Q: The target is an ADP-ribosyl-(dinitrogen reductase) hydrolase from Xanthomonadaceae, with this sequence: MAQIIISKEISRKLSSKHGVSEVDVHQCFANITGQLLVDLREEHKTDPRTIWFIAPTNKGRLLKVCYVPRGDFYIRTCYPPNDAEMAIYRKHGKPTDF

The starting binder is an antibody Fv: VH: QVQLQESGPGLVAPSQSLSITCTVSGFSLSQNNINWVRQPPGKGLEWLGMINIIGQTIYNSALKSRLSISKDNSKSQVFLKMNSLHTDDTARYYCARMQYISFGYWGQGTTVTVSS VL: DIVLTQSPASLSASVGETVTITCRASGNIGKSLAWYQQKQGKSPQLLVYYASKLADGVPSRFSGSGSGTQYSLKINSLQPDDFGSYYCQHKYTPEPTFGGGTKLEIK

Structure prediction before any mutation:
């Protein structure tokens, strides 16, 4: 069973920079209703490639979650998406809830 | 058309195991989370657990030691297993698709009676 | 653990009346609350999510409201098809829980 891995460094950055808790990240994974997308941007290339999605917290706050899959899911970042990211996800992620 | 259908054993003896299959159609388990809920006769609803699109499971903490949820995306099936059954486990068992962080679509349920 | 307490446990009303069912949470659930209707012998059906948003196909005579620890479901102009049991449910914590239910009977 894959686990969500959030390092202490990432957790601090999410909290201080984005106001996002580890609980928020776990809730987003529990609330996915769209496809997982691959980050294809050249300046953010990772190996393996970063995967991302947009999902709500249990309070309905929409967050973009980015992770690297290495058996487990290593969280890279999580933050409220901008309008462009929302448009991309609606088109390609095809979420059922937003 | 979204549909969920539960299939279970009907009658099971105490101390044995319960296995229920939720077969879905009209949507993909690769894109939808499934929850399990039960309802004892004449009583309210009790959430049992969930499995999300990446295979992560969360269980009712009071029942966690006895529960296992798994799925086969290619067969459009979700499986509930409960061990060490008691007569108190007699209930109608439902699977439900999550929508709006709520249970938007429900199967018709299957009744499981735990009796000697 | 968040405990949801519904009141009343049962309620009788006539067609055309307006009824209100309440759901009290033991702690703040941030509008992470849904309402379900269950008719006798049938599966539950989602009526309201995020405390106040109507699910698809639900008549506008149903409405939800509330915040913090106090939530309500209001049914205006009660119809014969509305009798049954009603449950609130939260998902504020990783383990959702349901209220005990309210049985609505038509006189």
């Amino acid at each position: 069973m894959a686990q969500i891995i959030i390092s202490k460094e990432i957790s601090r950055k999410l909290s201080s920079k984005h106001g996002v808790s580890e609980v928020d990240v776990h809730q987003c994974f529990a609330n996915i209703t769209g496809q997982l997308l691959v980050d294809l941007r050249e300046e953010h290339k990772t190996d393996p490639r970063t995967i991302w999605f947009i999902a709500p917290t249990n309070k309905g706050r929409l967050l973009k979650v980015c992770y690297v899959p290495r058996g487990d899911f290593y969280i890279r970042t999580c933050y409220p998406p901008n309008d462009a990211e929302m448009a991309i996800y609606r088109k390609h992620g095809k979420p059922t809830d937003f | 058309q979204v549909q969920l259908q539960e299939s279970g054993p009907g009658l099971v003896a105490p101390s044995q195991s319960l296995s229920i299959t939720c077969t879905v159609s009209g949507f993909s388990l690769s894109q939808n989370n499934i929850n399990w809920v039960r309802q004892p006769p004449g009583k309210g609803l009790e959430w049992l657990g969930m499995i999300n699109i990446i295979g992560q499971t969360i269980y009712n903490s009071a029942l966690k030691s006895r529960l296992s949820i798994s799925k086969d995306n290619s067969k459009s099936q979700v499986f509930l297993k409960m061990n060490s059954l008691h007569t108190d486990d007699t209930a109608r068992y439902y699977c439900a698709r999550m929508q709006y962080i709520s249970f938007g679509y429900w199967g018709q349920g299957t009744t499981v009676t735990v009796s000697s | 653990d968040i405990v949801l307490t519904q009141s009343p446990a049962s309620l009788s009303a006539s067609v055309g009346e307006t009824v209100t069912i309440t759901c009290r949470a033991s702690g703040n659930i941030g509008k992470s609350l849904a309402w379900y209707q269950q008719k006798q012998g049938k599966s539950p059906q989602l009526l309201v999510y995020y405390a106040s948003k109507l699910a698809d196909g639900v008549p506008s005579r149903f409405s939800g409201s509330g915040s913090g620890t106090q939530y309500s479901l209001k049914i205006n102009s009660l119809q014969p098809d509305d009798f049954g049991s009603y449950y609130c449910q939260h998902k504020y914590t990783p383990e959702p829980t349901f209220g005990g239910g309210t049985k609505l009977e038509i006189k």

Where does it sit?

A: It covers target helix residues Phe29 to Asn31, strand residues Leu36 and Phe73, and loops around Asn58 and Asp97. All structures and outcomes here are computed predictions, untested by experiment. Numbering is sequential along each chain. Binder residues carry VH or VL, and unlabelled residues are the target's.

Q: VH Ile101 rests against target Asn31 and Asn58. What does I101L do?

A: It brings a predicted gain and becomes the baseline, the best design so far. Leucine keeps both partners, while the VL Thr93 backbone gains a hydrogen bond to Asn58 and VL Tyr50 leaves Gly60. Shifting the side chain's branch point may let neighbouring loops settle better.

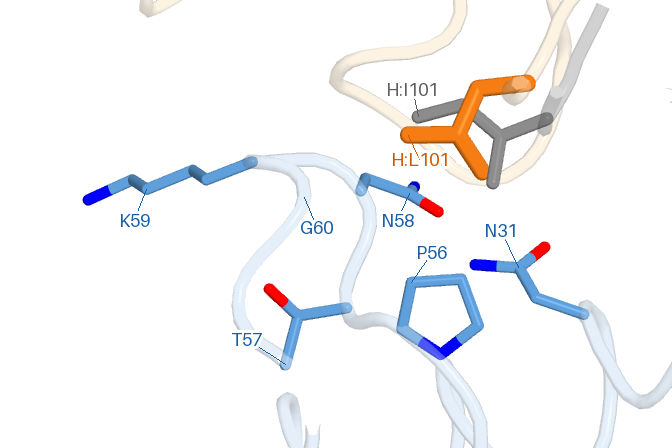
VH I101L near target Asn31 and Asn58, with the old side chain gray, the new one orange and target residues blue. Here and below, any dashes link polar atoms that lie close in one sampled model; the text follows the consensus of the predictions, so the two can differ.

Q: VH Ile54 touches Phe29 and Phe73, and VH Tyr100 lies against Asp97, hydrogen bonding to it through its own backbone. What about I54L with Y100L?

A: The variant ranks far worse, so the baseline stays. It has no reliable predicted placement on the target, and either mutation could be responsible.

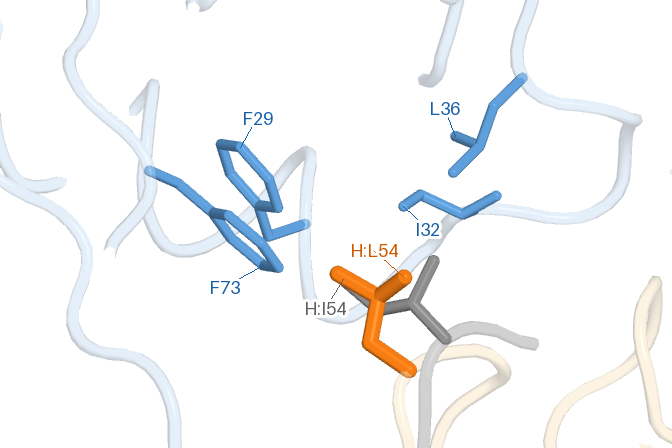
VH I54L beside target Phe29, Ile32, Leu36 and Phe73.

Q: And VH Y100L alone, at that Asp97 contact?

A: That is a large predicted loss too, again without a trustworthy pose. This mutation suffices to unsettle the baseline, suggesting that tyrosine's ring or hydroxyl matters.

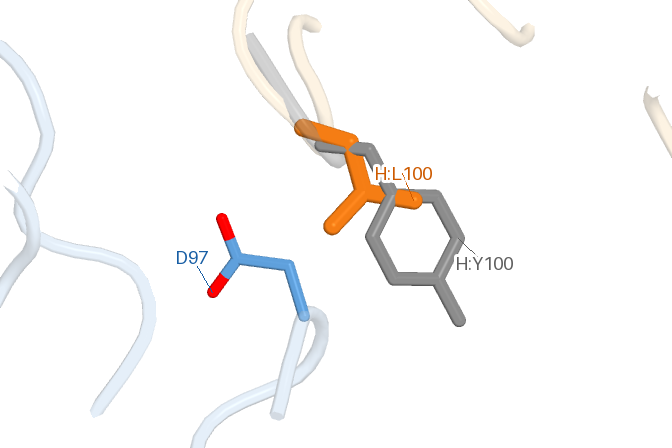
VH Y100L beside target Asp97.

Q: Suppose VH I54L, by Phe29 and Phe73, comes with VH Q56M, where glutamine touches Met1?

A: The pair ranks far higher and is carried forward. Leucine keeps both rings and adds Ile32, while methionine trades Met1 for Ile4, Phe29 and Phe73. Covering this hydrophobic patch with nonpolar side chains probably helps, though neither mutation can take sole credit.

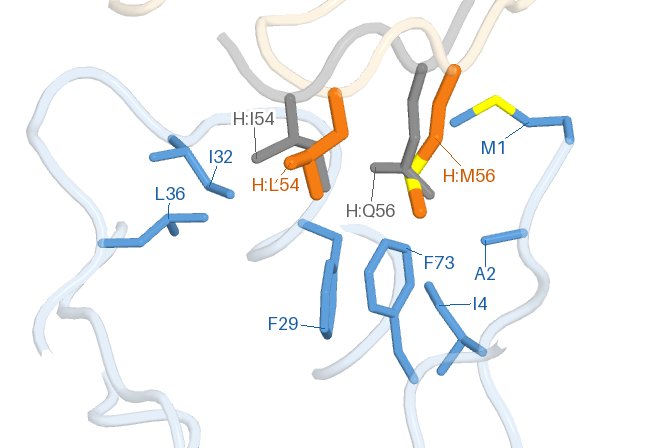
VH I54L and Q56M near target Ile4, Phe29, Ile32 and Phe73.

Q: VH Asn33 now hydrogen bonds to the backbone of Ala30 and Ile32, and VH Tyr100 still meets Asp97. How do N33A and Y100I fare?

A: They rank far lower and are dropped. Isoleucine preserves the Asp97 contacts, but alanine has no lasting partner, and VH Leu101 loses Pro56. The missing hydrogen bonds are a plausible cause, as is the missing tyrosine.

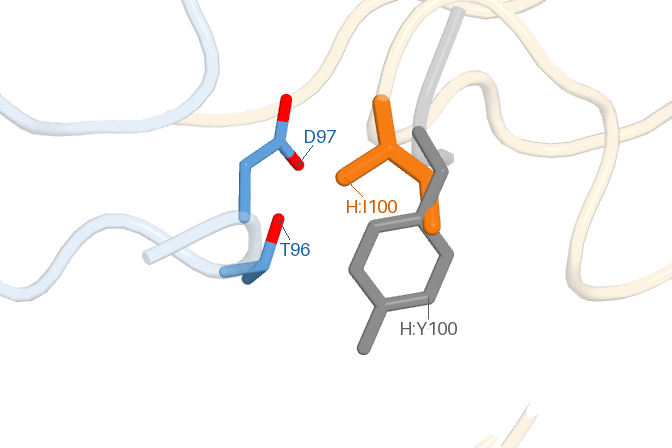
VH Y100I beside target Thr96 and Asp97.

Q: VH Ser30 has no stable contact, and VH Met98 leans on Asn31. What follows from S30T with M98Q?

A: A predicted gain, and a new baseline. Threonine grazes Gly34, and glutamine hydrogen bonds to Asn31. VH Tyr100 adds packing with Pro56 and Gly60 and a bond to the Gly60 backbone, while VH Leu101 leaves Asn31 and Pro56. Pairing amide with amide may explain the gain, though it is not isolated.

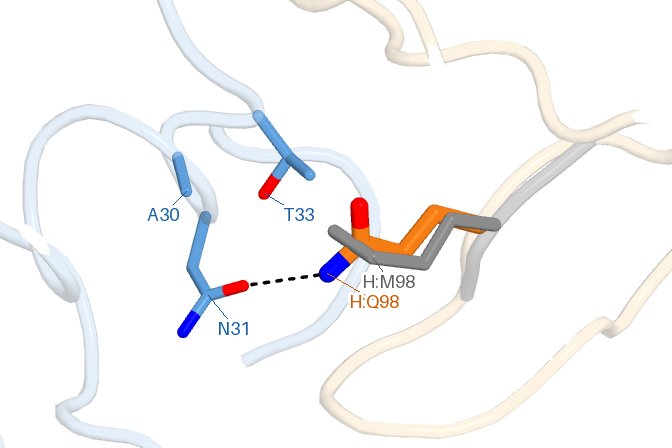
VH M98Q near target Ala30, Asn31 and Thr33.

Q: VH Arg97 brushes Thr96, while VL Tyr50 bonds to the Lys59 backbone and touches Gly60. What about VH R97K with VL Y50W?

A: The ranking hardly moves, and neither is kept. Lysine finds no steady partner, and tryptophan spreads over Asn58, Lys59 and Gly60 without the hydrogen bond. Gains elsewhere, including a VH Gln31 backbone bond to Thr96, may offset VH Leu54 slipping off Phe29 and Phe73.

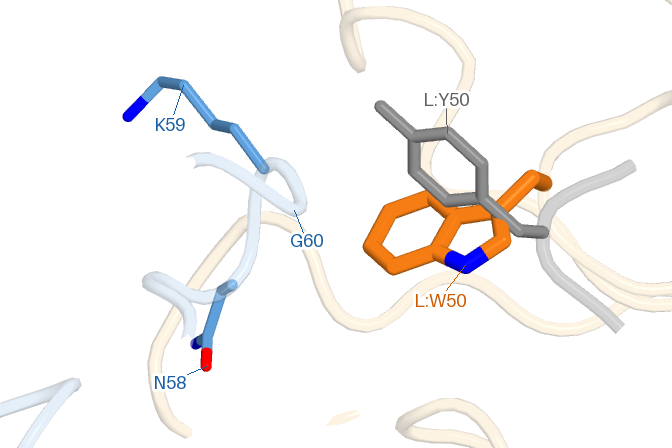
VL Y50W beside target Asn58, Lys59 and Gly60.

Q: VH Ile53 contacts Ile32 and Leu36, and VL Tyr92 contacts Lys59. What happens with VH I53P and VL Y92G?

A: This variant ranks better and becomes the baseline. Proline keeps Ile32, and glycine only skims Asn58 and Lys59. VH Leu54 picks up Leu36 and VH Leu101 regains Asn31, while VH Tyr100 gives up Pro56 and Gly60. Proline restricts a backbone and glycine frees it, so loop shape may explain what the contacts alone do not.

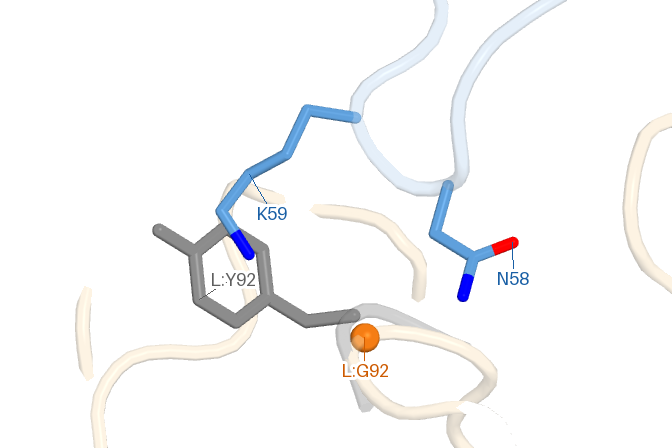
VL Y92G near target Asn58 and Lys59.

Q: VH Asn52 hydrogen bonds to the Phe29 backbone, and VH Gln99 grazes Thr96 and Asp97. How about N52V with Q99K?

A: The result is a predicted loss, so both are left behind. Valine sits against Ala30, which VH Met50 no longer touches, and lysine just reaches Asp97. Valine's side chain cannot hydrogen bond, a cost that may outweigh the contacts gained elsewhere.

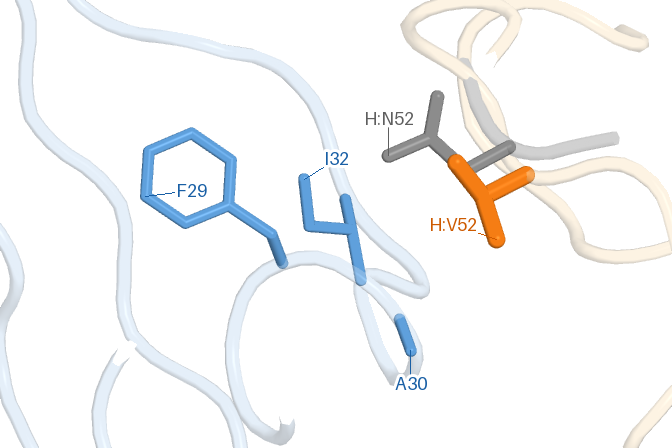
VH N52V near target Phe29, Ala30 and Ile32.

Q: VH Asn33 bonds to the Ala30 backbone, and VL Ile29 lightly touches Lys59. What do VH N33M and VL I29F do?

A: They rank lower, leaving the baseline in place. Methionine lies against Ala30 and Asn31, while phenylalanine only brushes Asn58 and Lys59. Packing seems a poor substitute for that hydrogen bond, although the VL mutation may contribute.

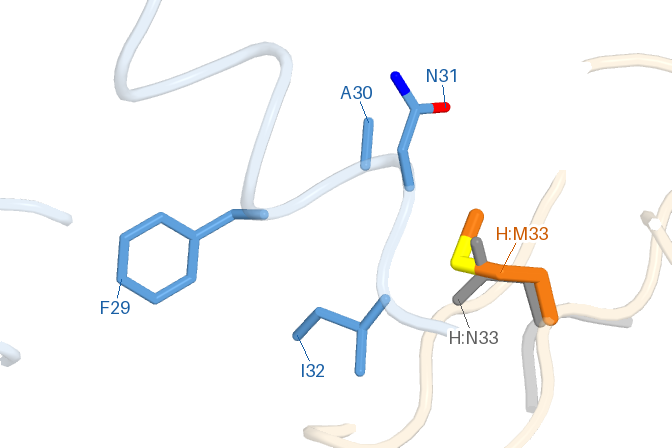
VH N33M beside target Ala30, Asn31 and Ile32.

Q: How does VH Y100L fare on this baseline, where tyrosine still meets Asp97?

A: It ranks worse and is not kept. Leucine retains both the backbone bond and the packing with Asp97, so those contacts do not explain the preference for tyrosine. VH Gln31 loses a backbone bond to Gly34, while some packing appears elsewhere.

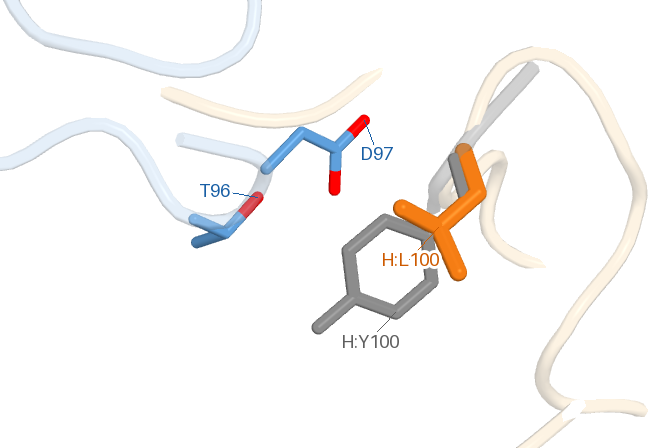
VH Y100L near target Thr96 and Asp97.

Q: VH Ile58 grazes Ala30, and VL Gly30 grazes Lys59. What comes of VH I58W with VL G30E?

A: No clear change, so the baseline stands. Tryptophan covers Phe29 and Ala30, and glutamate lies against Lys59. However, the backbone bonds from VH Gln31 to Gly34 and VL Thr93 to Asn58 disappear, perhaps cancelling the added contacts.

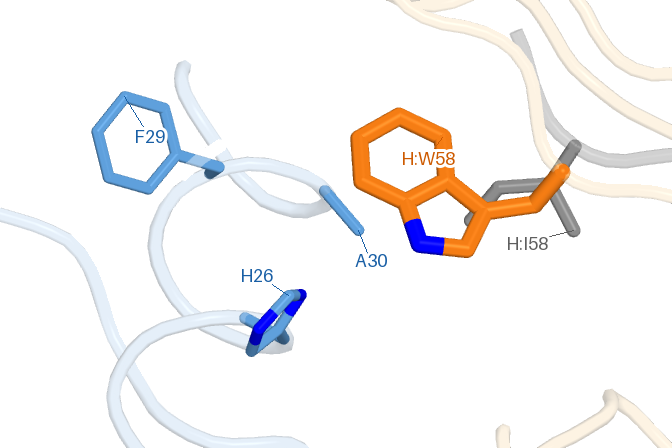
VH I58W near target His26, Phe29 and Ala30.

Q: And if VH I58W, by Ala30, is paired with VH G55D, where glycine just reaches Met1?

A: That also ranks about level and is set aside. Tryptophan again meets Phe29 and Ala30, while aspartate makes no lasting contact. In neither pairing does the larger ring bring a net benefit.

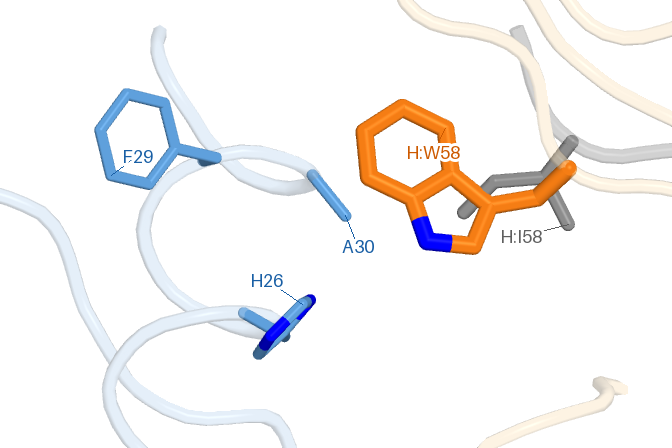
VH I58W with target His26, Phe29 and Ala30.

Q: VH Gly55 skims Met1, and VH Met56 rests on Ile4, Phe29 and Phe73. What about G55Y with M56W?

A: The variant roughly ties with the baseline, which is retained. Tyrosine scarcely touches Met1, while tryptophan keeps methionine's partners and adds Met1, His26 and Ala30. Methionine may already cover the useful part of this patch.

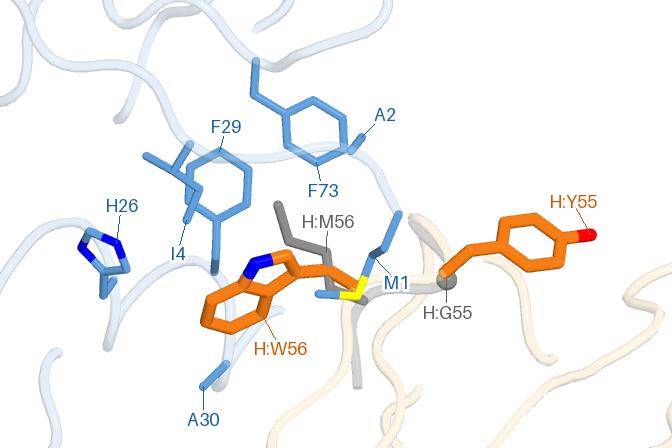
VH M56W and G55Y near target Met1, Ile4, Phe29 and Phe73.

Q: VL Ser52 has no regular contact with the target. Does S52T matter?

A: The ranking is essentially unchanged, and serine stays. Threonine makes no steady contact either, which probably explains why.

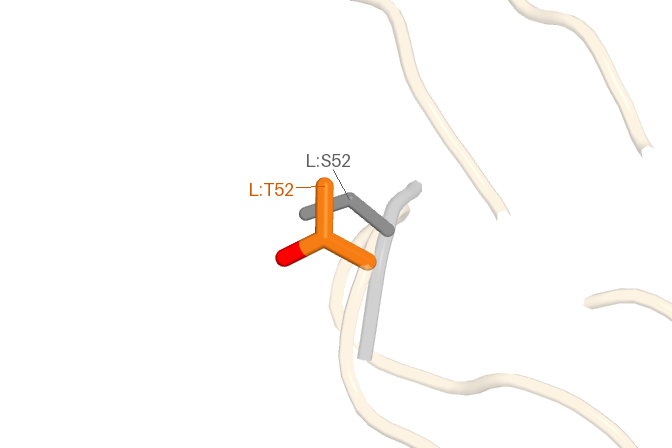
VL S52T, with no target residue close enough to draw.

Q: VH Leu54 touches Phe29, Leu36 and Phe73, and VH Leu101 touches Asn31 and Asn58. What do L54F and L101P give?

A: A large predicted loss, so neither is adopted. Phenylalanine keeps leucine's partners and adds Ile32, but proline loses Asn31, and the VL Thr93 bond to Asn58 and VH Gln31 bond to Gly34 go. Proline may distort its loop, or the ring may crowd the patch; the pair cannot tell these apart.

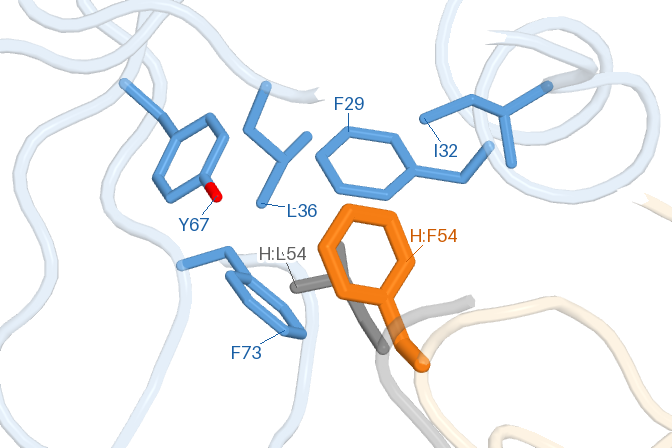
VH L54F among target Phe29, Ile32, Leu36, Tyr67 and Phe73.

Q: What about VH N33T, where asparagine bonds to the Ala30 backbone?

A: It ranks much the same, and the baseline holds. Threonine bonds to the Ile32 backbone instead, and VH Leu101 gains Pro56. Set beside the alanine and methionine variants, this suggests that a small side chain able to hydrogen bond suits the position.

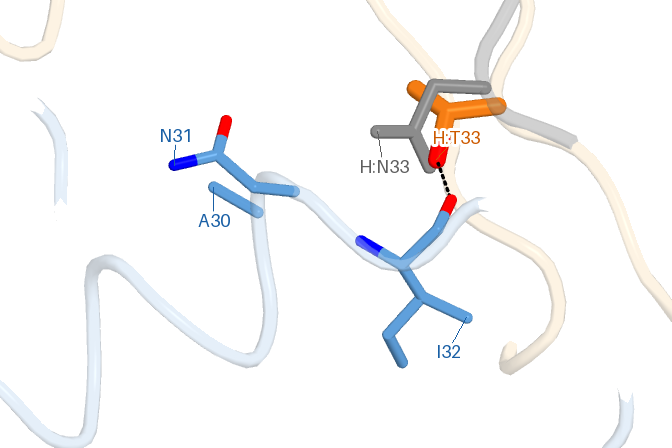
VH N33T beside target Ala30, Asn31 and Ile32.

Q: Which design is best overall?

A: The one carrying VH S30T, I53P, I54L, Q56M, M98Q and I101L, plus VL Y92G. It ranks far better than the start, and its interface is confidently predicted. Its sequence is: VH: QVQLQESGPGLVAPSQSLSITCTVSGFSLTQNNINWVRQPPGKGLEWLGMINPLGMTIYNSALKSRLSISKDNSKSQVFLKMNSLHTDDTARYYCARQQYLSFGYWGQGTTVTVSS VL: DIVLTQSPASLSASVGETVTITCRASGNIGKSLAWYQQKQGKSPQLLVYYASKLADGVPSRFSGSGSGTQYSLKINSLQPDDFGSYYCQHKGTPEPTFGGGTKLEIK

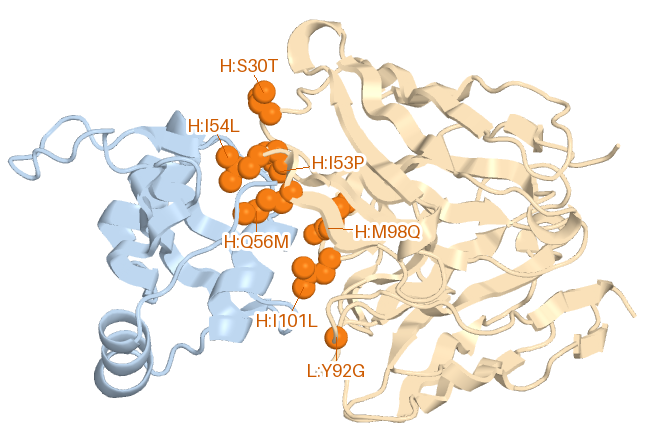
The final complex, with the target pale blue, the binder pale orange and side chains that differ from the start as orange spheres.

Q: So what does this target want from a binder?

A: The predictions favor nonpolar cover for target Ile4, Phe29, Ile32, Leu36 and Phe73, supplied by VH Pro53, VH Leu54 and VH Met56, with VH Met50 on Ala30.

Beside that patch they favor hydrogen bonding side chains: VH Asn52 to the Phe29 backbone, asparagine or threonine at VH position 33 to the nearby backbone, and VH Gln98 and VL Lys91 to Asn31. Asn58 is held by hydrogen bonds from VL Ser32, VL Lys91 and VL Thr93. Single mutations give the clearest preferences: leucine over isoleucine at VH position 101, against Asn31 and Asn58, and tyrosine over leucine at VH position 100, against Asp97.

The predictions argue against aliphatic replacements for VH Tyr100. Less certainly, since the mutations come in pairs, they disfavor nonpolar residues at VH positions 33 and 52, and VH L54F combined with L101P. Tryptophan at VH position 56 or 58 adds contact without a predicted gain in the pairs tried, so matching each part of the site's chemistry appears to matter more than adding bulk.